Client: What is the starting design, and how does it sit on its target, a YgaB-like protein from Bacillales?

The target sequence is: MAVFEELVGRQMKIMDKLLALQSDIERCQEFEKTLTALGEMEELEALQKEIACKKRELDEIQELFQKQTKQVIMTFQKLEEPSSL

The starting nanobody is: QVQLQESGGGLVQAGESLRLSCAASGGTSSIRSSGWFRQAPGKEREFVASIIWSDGRSYAMDFVKGRFTISRDNSKNTLYLQMNSLKPEDTAVYYCAANNLSVILRRAQFYQYWGQGTQVTVSS

Computed backbone of the complex, before any changes:
């Protein structure tokens, strides 16, 4: 119970990070649209590099989320198994 | 509610230095980057410099590069602008601004939080 609850808590924190990073990327993309409309090429290129970095970070967090989801499922399945002893 | 308060402005002579401070309070964990803007009478608000709180990466415009240094103190939630070799054209109201993204942004419309400004006057 305590191990499973700890794993669920960790998973919720990673979900929060994932959602926050997605929101950050969406906000940066709205700024990108504004800079494109203004024709500010130097500033736009700088922002595009920042967006690319955040997208790589998002990929890493998504992989961590998938790995930890498997760990939560496996731990829950152990709790549902009858004792063999 | 995030609040920003500038200080350190004043009247100085050309060639002298000033250090501006911007103290942040009220929900400061949402501040991820901060910067300085300035506005001279009759002119548009102008970006000066910006810094990312987590790693200290910064950017300053060419018209102040080598003279102004932006820095931050995470333990005090305070942003600084060290202004050296001041010129009369640096005369303006200086504003502290902040946003909740770890991104260098150079346009005022992208910043969410603003101080009320501190006057810097450089006489010849």
């Amino acid at each position: 119970m305590a191990v499973f609850e700890e794993l669920v808590g960790r998973q919720m924190k990673i979900m929060d990070k994932l959602l926050a990073l997605q929101s950050d990327i969406e906000r940066c993309q709205e700024f990108e649209k504004t800079l494109t409309a203004l024709g500010e090429m130097e500033e736009l290129e700088a922002l595009q590099k920042e967006i690319a970095c955040k997208k790589r970070e998002l990929d890493e967090i998504q992989e961590l989320f998938q790995k930890q989801t498997k760990q939560v499922i496996m731990t829950f399945q152990k709790l549902e198994e009858p004792s063999s002893l | 509610q995030v609040q920003l308060q500038e200080s350190g402005g004043g009247l100085v002579q050309a060639g002298e230095s000033l250090r501006l401070s911007c103290a942040a309070s009220g929900g400061t964990s949402s501040i991820r980057s901060s910067g300085w803007f300035r506005q001279a009478p009759g002119k548009e608000r102008e970006f000066v410099a910006s810094i990312i709180w987590s790693d200290g990466r910064s950017y300053a415009m060419d018209f102040v590069k080598g003279r102004f240094t932006i820095s931050r103190d995470n333990s005090k939630n305070t942003l600084y602008l060290q202004m050296n070799s001041l010129k009369p054209e640096d005369t303006a109201v200086y504003y502290c601004a902040a946003n909740n993204l770890s991104v260098i942004l150079r346009r005022a419309q992208f910043y969410q939080y603003w101080g009320q400004g501190t006057q810097v006057t450089v006489s010849s």

Consultant: The structures are predicted, and every verdict on binding is computed from their interfaces rather than measured. Numbering is sequential along each chain, not by an antibody scheme.

The nanobody meets a helical surface mainly through its CDR3 loop. Binder Leu101, Leu105 and Phe110 gather around target Phe31, while binder Asn100 hydrogen-bonds to target Arg27. Acidic residues border this hydrophobic patch. Binder Arg107 forms salt bridges with target Glu40 and Glu43, and Arg57, in CDR2, pairs with target Glu50. This design is our first template, meaning the best so far, against which each mutant is judged.

Client: What happens if binder Phe110 changes to Trp?

Consultant: Predicted binding is essentially unchanged, so the template stays. Phe110 rests against target Phe31, Thr34 and Leu35. The larger indole gives up Thr34, reaches Leu38 and hydrogen-bonds to Glu43, but binder Asn100 loses its bond to target Arg27. Gains and losses may cancel.

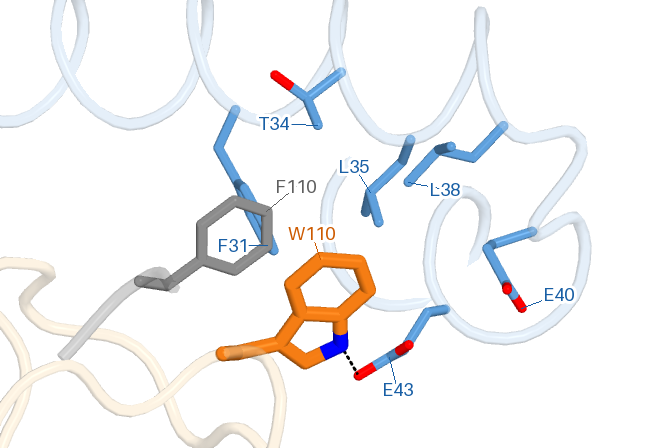
Phe110 to Trp, with the old side chain gray, the new one orange and target residues, including Phe31, Leu35 and Glu43, blue. Throughout, dashed lines are the polar contacts of just the one model drawn; the discussion ignores those that don't recur across predictions.

Client: And Arg107 to Trp?

Consultant: That is expected to hurt. Tryptophan lies against target Leu35, Leu38 and Glu40, but cannot make arginine's salt bridges. The nanobody shifts, separating its Arg57 from target Glu50 and its Leu105 from target Phe31. Accommodating the bulky ring seems to cost contacts elsewhere.

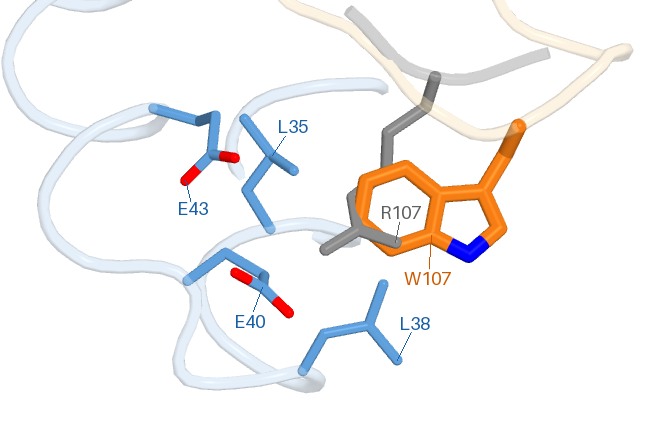
Arg107 to Trp beside target Leu35, Leu38, Glu40 and Glu43.

Client: What about Val103 to Arg, Arg106 to Pro and Arg107 to Leu?

Consultant: Predicted binding is greatly reduced. In the template, Val103 touches target Glu50 and both arginines meet target Glu43. The mutant cannot be placed reliably, so its contacts are unknown. Removing positive charge beside the glutamates could contribute, as could constraining the loop with proline.

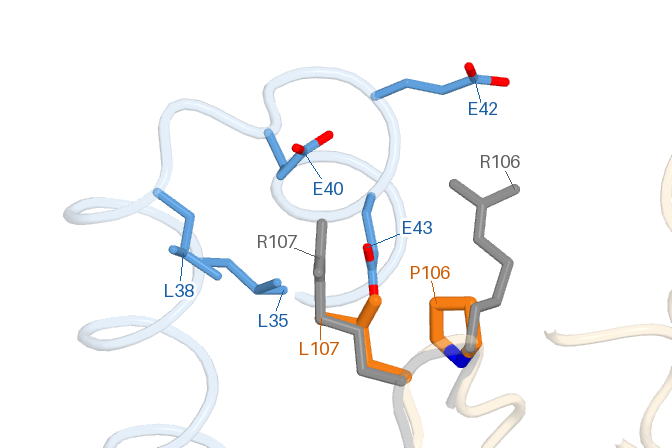
Arg107 to Leu and Arg106 to Pro, overlaid on the template's pose near target Glu40, Glu42 and Glu43.

Client: How do Leu101 to Ser and Arg107 to Asn fare?

Consultant: They are expected to help, and this mutant becomes the template. Leu101 leaned on target Asp24, Arg27 and Phe31; serine keeps Phe31 and hydrogen-bonds to Arg27. Asn107 exchanges the salt bridges for a backbone hydrogen bond with target Glu43. Binder Asn100 and Ser102 gain backbone bonds with target Arg27 and Asp24, respectively. Smaller side chains may let the loop settle, though neither change can be credited alone.

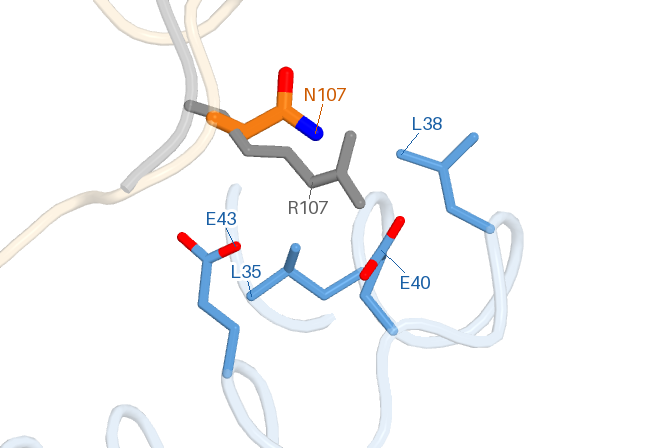
Arg107 to Asn with target Leu35, Leu38, Glu40 and Glu43.

Client: From there, what does Ile104 to Thr do?

Consultant: It leaves predicted binding about the same and is not kept. Ile104 has a backbone hydrogen bond with target Glu50, whereas threonine makes no lasting contact. That bond apparently matters little.

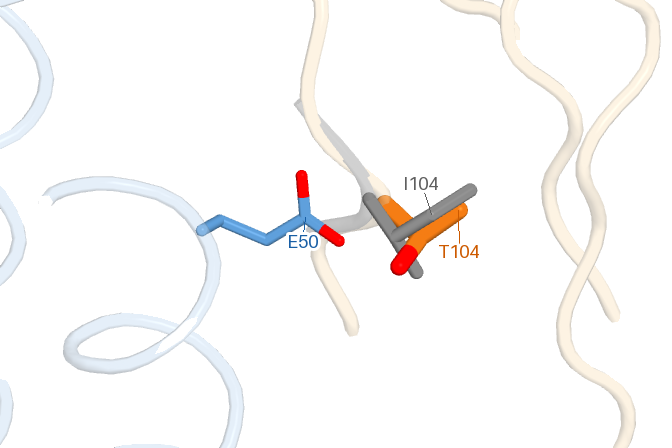
Ile104 to Thr near target Glu50.

Client: Suppose Ile104 to Thr comes with Asn100 to Gly and Leu105 to Asn?

Consultant: The combination is expected to hurt badly, and no dependable binding arrangement emerges. The template's Asn100 bonds with target Arg27, and its Leu105 covers target Phe31. Since Thr104 alone is tolerated, suspicion falls on the flexible glycine and the polar amide replacing a hydrophobic contact.

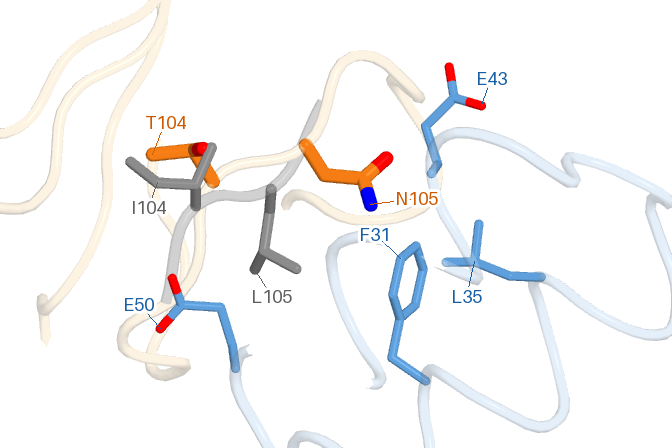
Leu105 to Asn and Ile104 to Thr with target Phe31, Leu35, Glu43 and Glu50.

Client: What of Asn100 to Ile, Ile104 to Val and Arg106 to Ser?

Consultant: Predicted binding is sharply reduced. The original residues have backbone hydrogen bonds with target Arg27, Glu50 and Glu43, respectively, and Arg106 also forms a salt bridge with target Glu42. Serine cannot supply that charge, but the mutant's placement is too uncertain to show which loss matters.

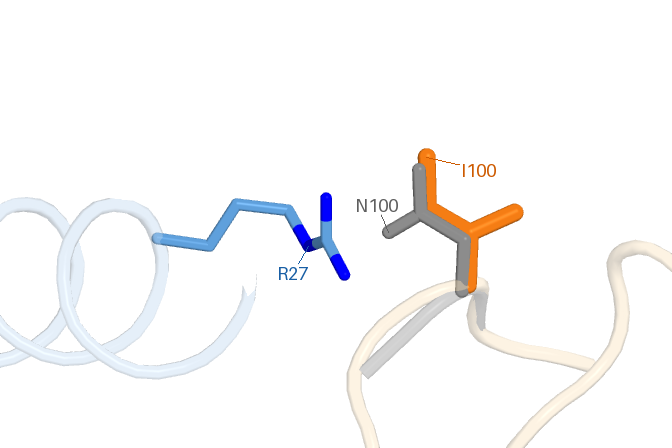
Asn100 to Ile, superimposed on the template's pose beside target Arg27.

Client: How about Ser101 to Lys?

Consultant: This change is expected to hurt. Lysine still touches target Phe31 but lacks serine's hydrogen bond to target Arg27, and binder Val103 loses contact with target Cys28 and Phe31. A long, positive side chain probably fits poorly so near an arginine.

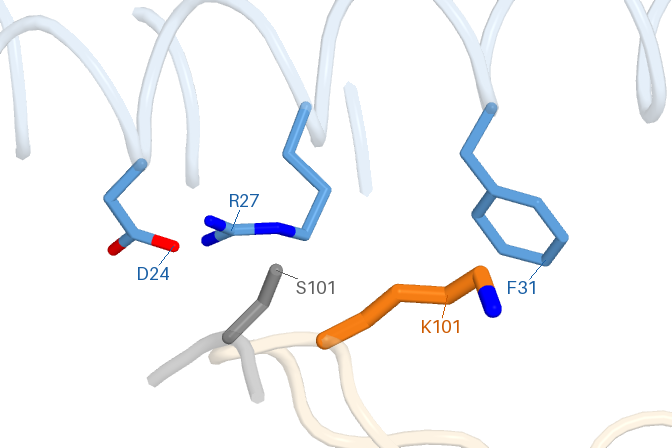
Ser101 to Lys among target Asp24, Arg27 and Phe31.

Client: And Ser101 to Thr?

Consultant: Predicted binding is improved, and Thr101 joins the template. It nestles against target Asp24, Arg27 and Phe31, although serine's hydrogen bond goes, as does the bond between binder Ser102 and target Asp24. The extra methyl group plausibly fills space without the bulk of leucine or lysine.

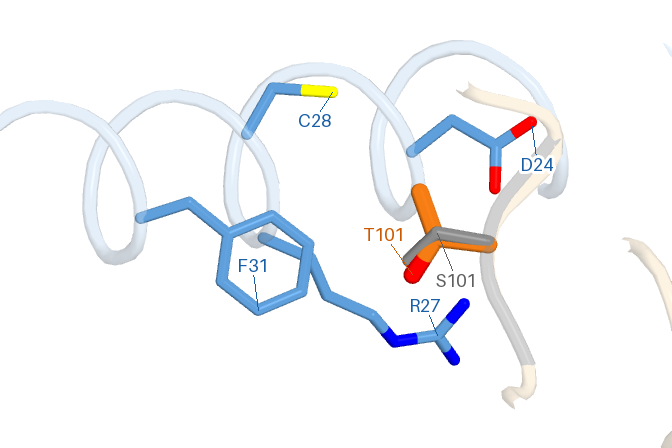
Ser101 to Thr among target Asp24, Arg27, Cys28 and Phe31.

Client: What does Asn99 to Phe do?

Consultant: It is expected to hurt considerably. Asn99 only grazes target Phe31, and the new ring makes fuller contact. However, binder Val103 comes away from target Cys28 and Phe31, and binder Arg57 ends up near the similarly charged target Lys54. In this loop, the local gain seems to disturb the wider fit.

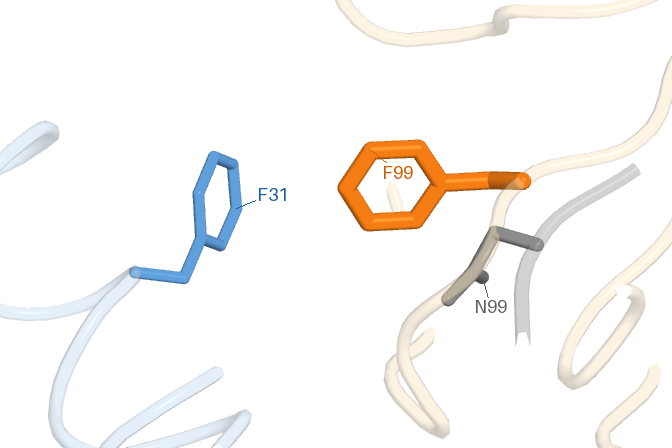
Asn99 to Phe next to target Phe31.

Client: What about Ser102 to Thr with Arg106 to Ile?

Consultant: Predicted binding falls steeply, with no trustworthy pose. In the template, Ser102 has a backbone hydrogen bond with target Lys54, and Arg106 with target Glu43. Both replacements branch close to the backbone, which might disfavor the loop shape behind those bonds.

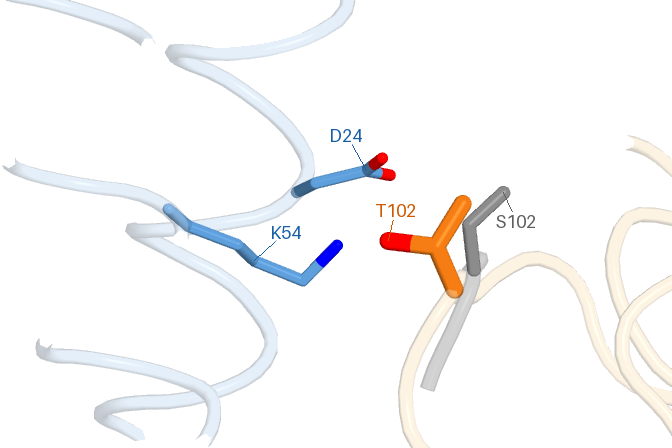
Ser102 to Thr, laid over the template's pose near target Asp24 and Lys54.

Client: And Arg57 to Glu with Phe110 to Gly?

Consultant: A large reduction in binding is predicted. Glu57 loses the salt bridge to target Glu50, whose charge it now shares. Gly110 has no ring to cover target Phe31, Thr34 and Leu35, and merely brushes Arg27 and Phe31. The nanobody moves, and new hydrogen bonds from its Asn100 apparently fail to compensate.

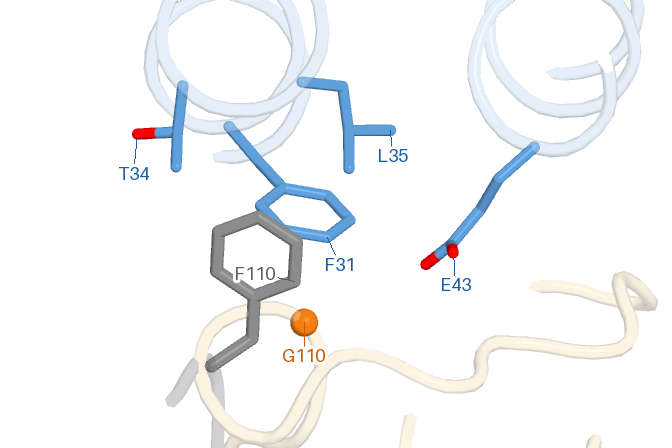
Phe110 to Gly with target Phe31, Thr34, Leu35 and Glu43.

Client: How do Thr101 to Tyr and Val103 to Arg turn out?

Consultant: They are expected to hurt severely. The compact Thr101 and Val103 both adjoin target Phe31, with valine also reaching target Cys28 and Glu50. Much larger side chains may crowd this area, though there is no reliable structure to confirm it.

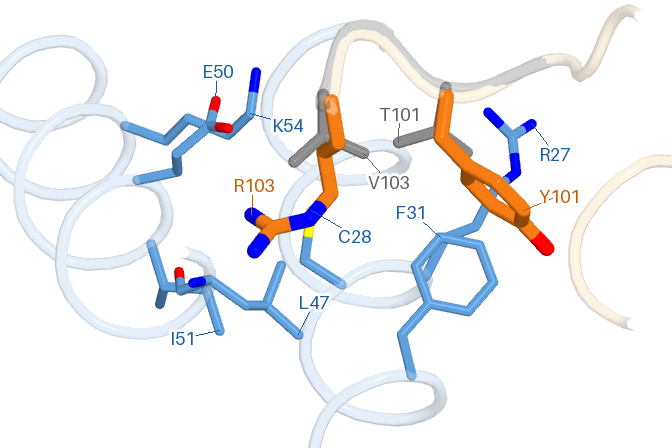
Val103 to Arg and Thr101 to Tyr, overlaid on the template's pose around target Arg27, Cys28, Phe31 and Glu50.

Client: What follows from Ser102 to Tyr, Leu105 to His and Arg106 to His?

Consultant: Predicted binding is much reduced, and the docking is uncertain. These positions normally meet target Lys54, Phe31 and Glu43, respectively. Histidine is more polar than leucine and, unlike arginine, mostly uncharged, so it may suit neither site. The tyrosine's effect cannot be separated out.

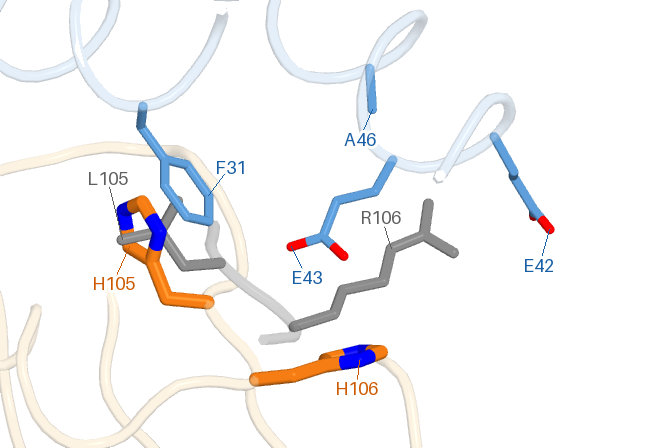
Arg106 to His and Leu105 to His with target Phe31, Glu42, Glu43 and Ala46.

Client: What about Val103 to Pro and Phe110 to Ser?

Consultant: This pair is expected to hurt greatly. Both original residues help bury target Phe31. A small hydroxyl side chain is unlikely to replace the ring, and proline may bend the loop differently, but the mutant's contacts remain unresolved.

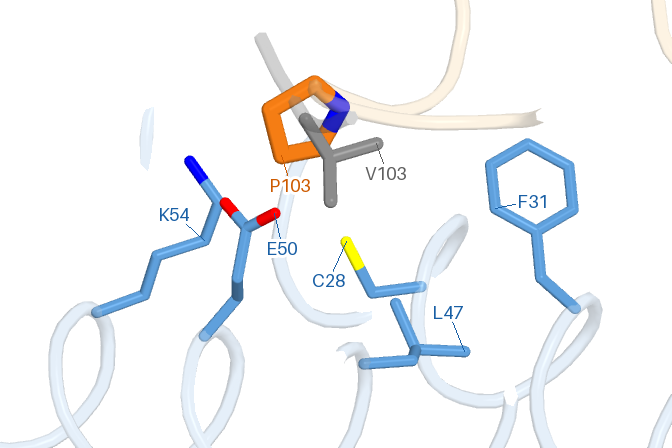
Val103 to Pro, placed on the template's pose near target Cys28, Phe31 and Glu50.

Client: And Asn100 to Gly with Leu105 to Asn, leaving Ile104 alone?

Consultant: Predicted binding is again far lower, without a credible pose. The pair is therefore damaging in the predictions even without Thr104. The cause could lie at target Arg27, which bonds with Asn100, at target Phe31, which Leu105 shields, or at both.

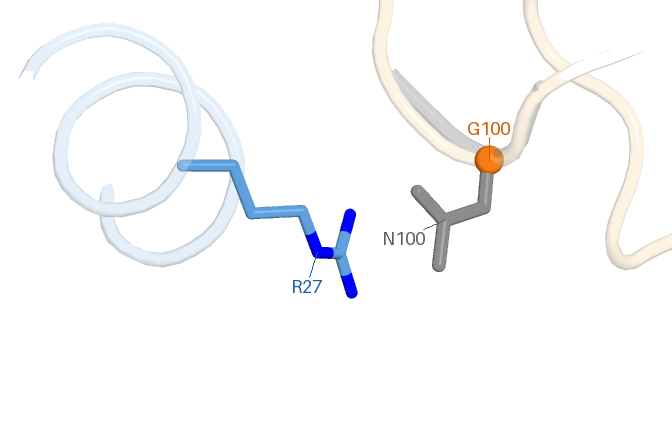
Asn100 to Gly, superimposed on the template's pose by target Arg27.

Client: What happens with Asn99 to Phe, Ser102 to Pro and Gln109 to Leu?

Consultant: Together they are expected to help, and all are carried forward. Phe99 sits against target Phe31. Pro102 retains the backbone bond with target Lys54 and adds contact with target Asp24, while Leu109, like glutamine, only skims target Thr34 and Leu38. Arg32 in CDR1 gains a salt bridge to target Asp24, though binder Asn100 loses its bond with target Arg27. Since Phe99 alone is strongly unfavorable, its companions matter. Proline may shape the loop to accommodate the ring, but no mutant isolates that effect.

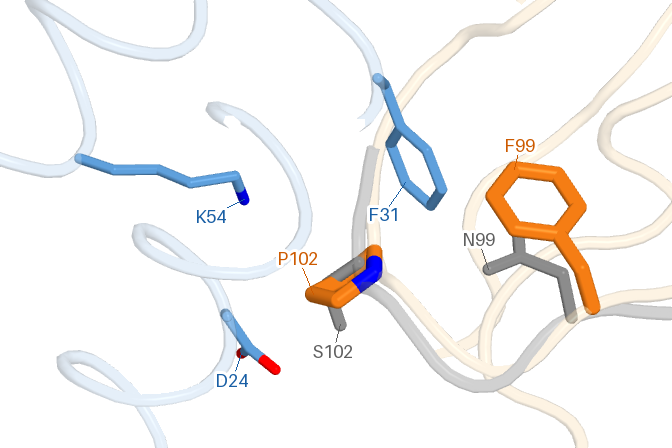
Ser102 to Pro and Asn99 to Phe with target Asp24, Phe31 and Lys54.

Client: Which design comes out best overall?

Consultant: That mutant does, with predicted binding greatly improved over the start and a confidently modelled interface. It carries Asn99 to Phe, Leu101 to Thr, Ser102 to Pro, Arg107 to Asn and Gln109 to Leu, all in CDR3.

Its sequence is: QVQLQESGGGLVQAGESLRLSCAASGGTSSIRSSGWFRQAPGKEREFVASIIWSDGRSYAMDFVKGRFTISRDNSKNTLYLQMNSLKPEDTAVYYCAAFNTPVILRNALFYQYWGQGTQVTVSS

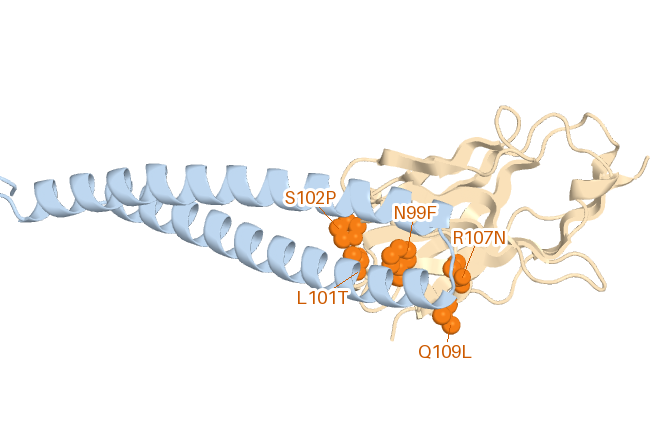
The whole final complex, with the target pale blue, the binder pale orange and side chains that differ from the start as orange spheres.

Client: So what does this target want from a binder?

Consultant: The predictions favor hydrophobic cover for target Phe31, supplied by binder Val103, Leu105 and an aromatic residue at 110. Position 101 does best small, with threonine preferred beside target Asp24 and Arg27. Around that core, binder Arg32, Arg57 and Arg106 pair with target Asp24, Glu50 and Glu42, respectively, and backbone hydrogen bonds tie CDR3 to target Glu43 and Lys54. Not every salt bridge is needed, since Asn107 is favored when it arrives with Ser101.

They disfavor lysine at 101, tryptophan at 107, and combinations that strip the hydrophobic cover or replace Asn100 or Arg106, although individual blame there is uncertain. Phe99 is favored only alongside Pro102 and Leu109, so an added contact should be judged by how the whole loop fits.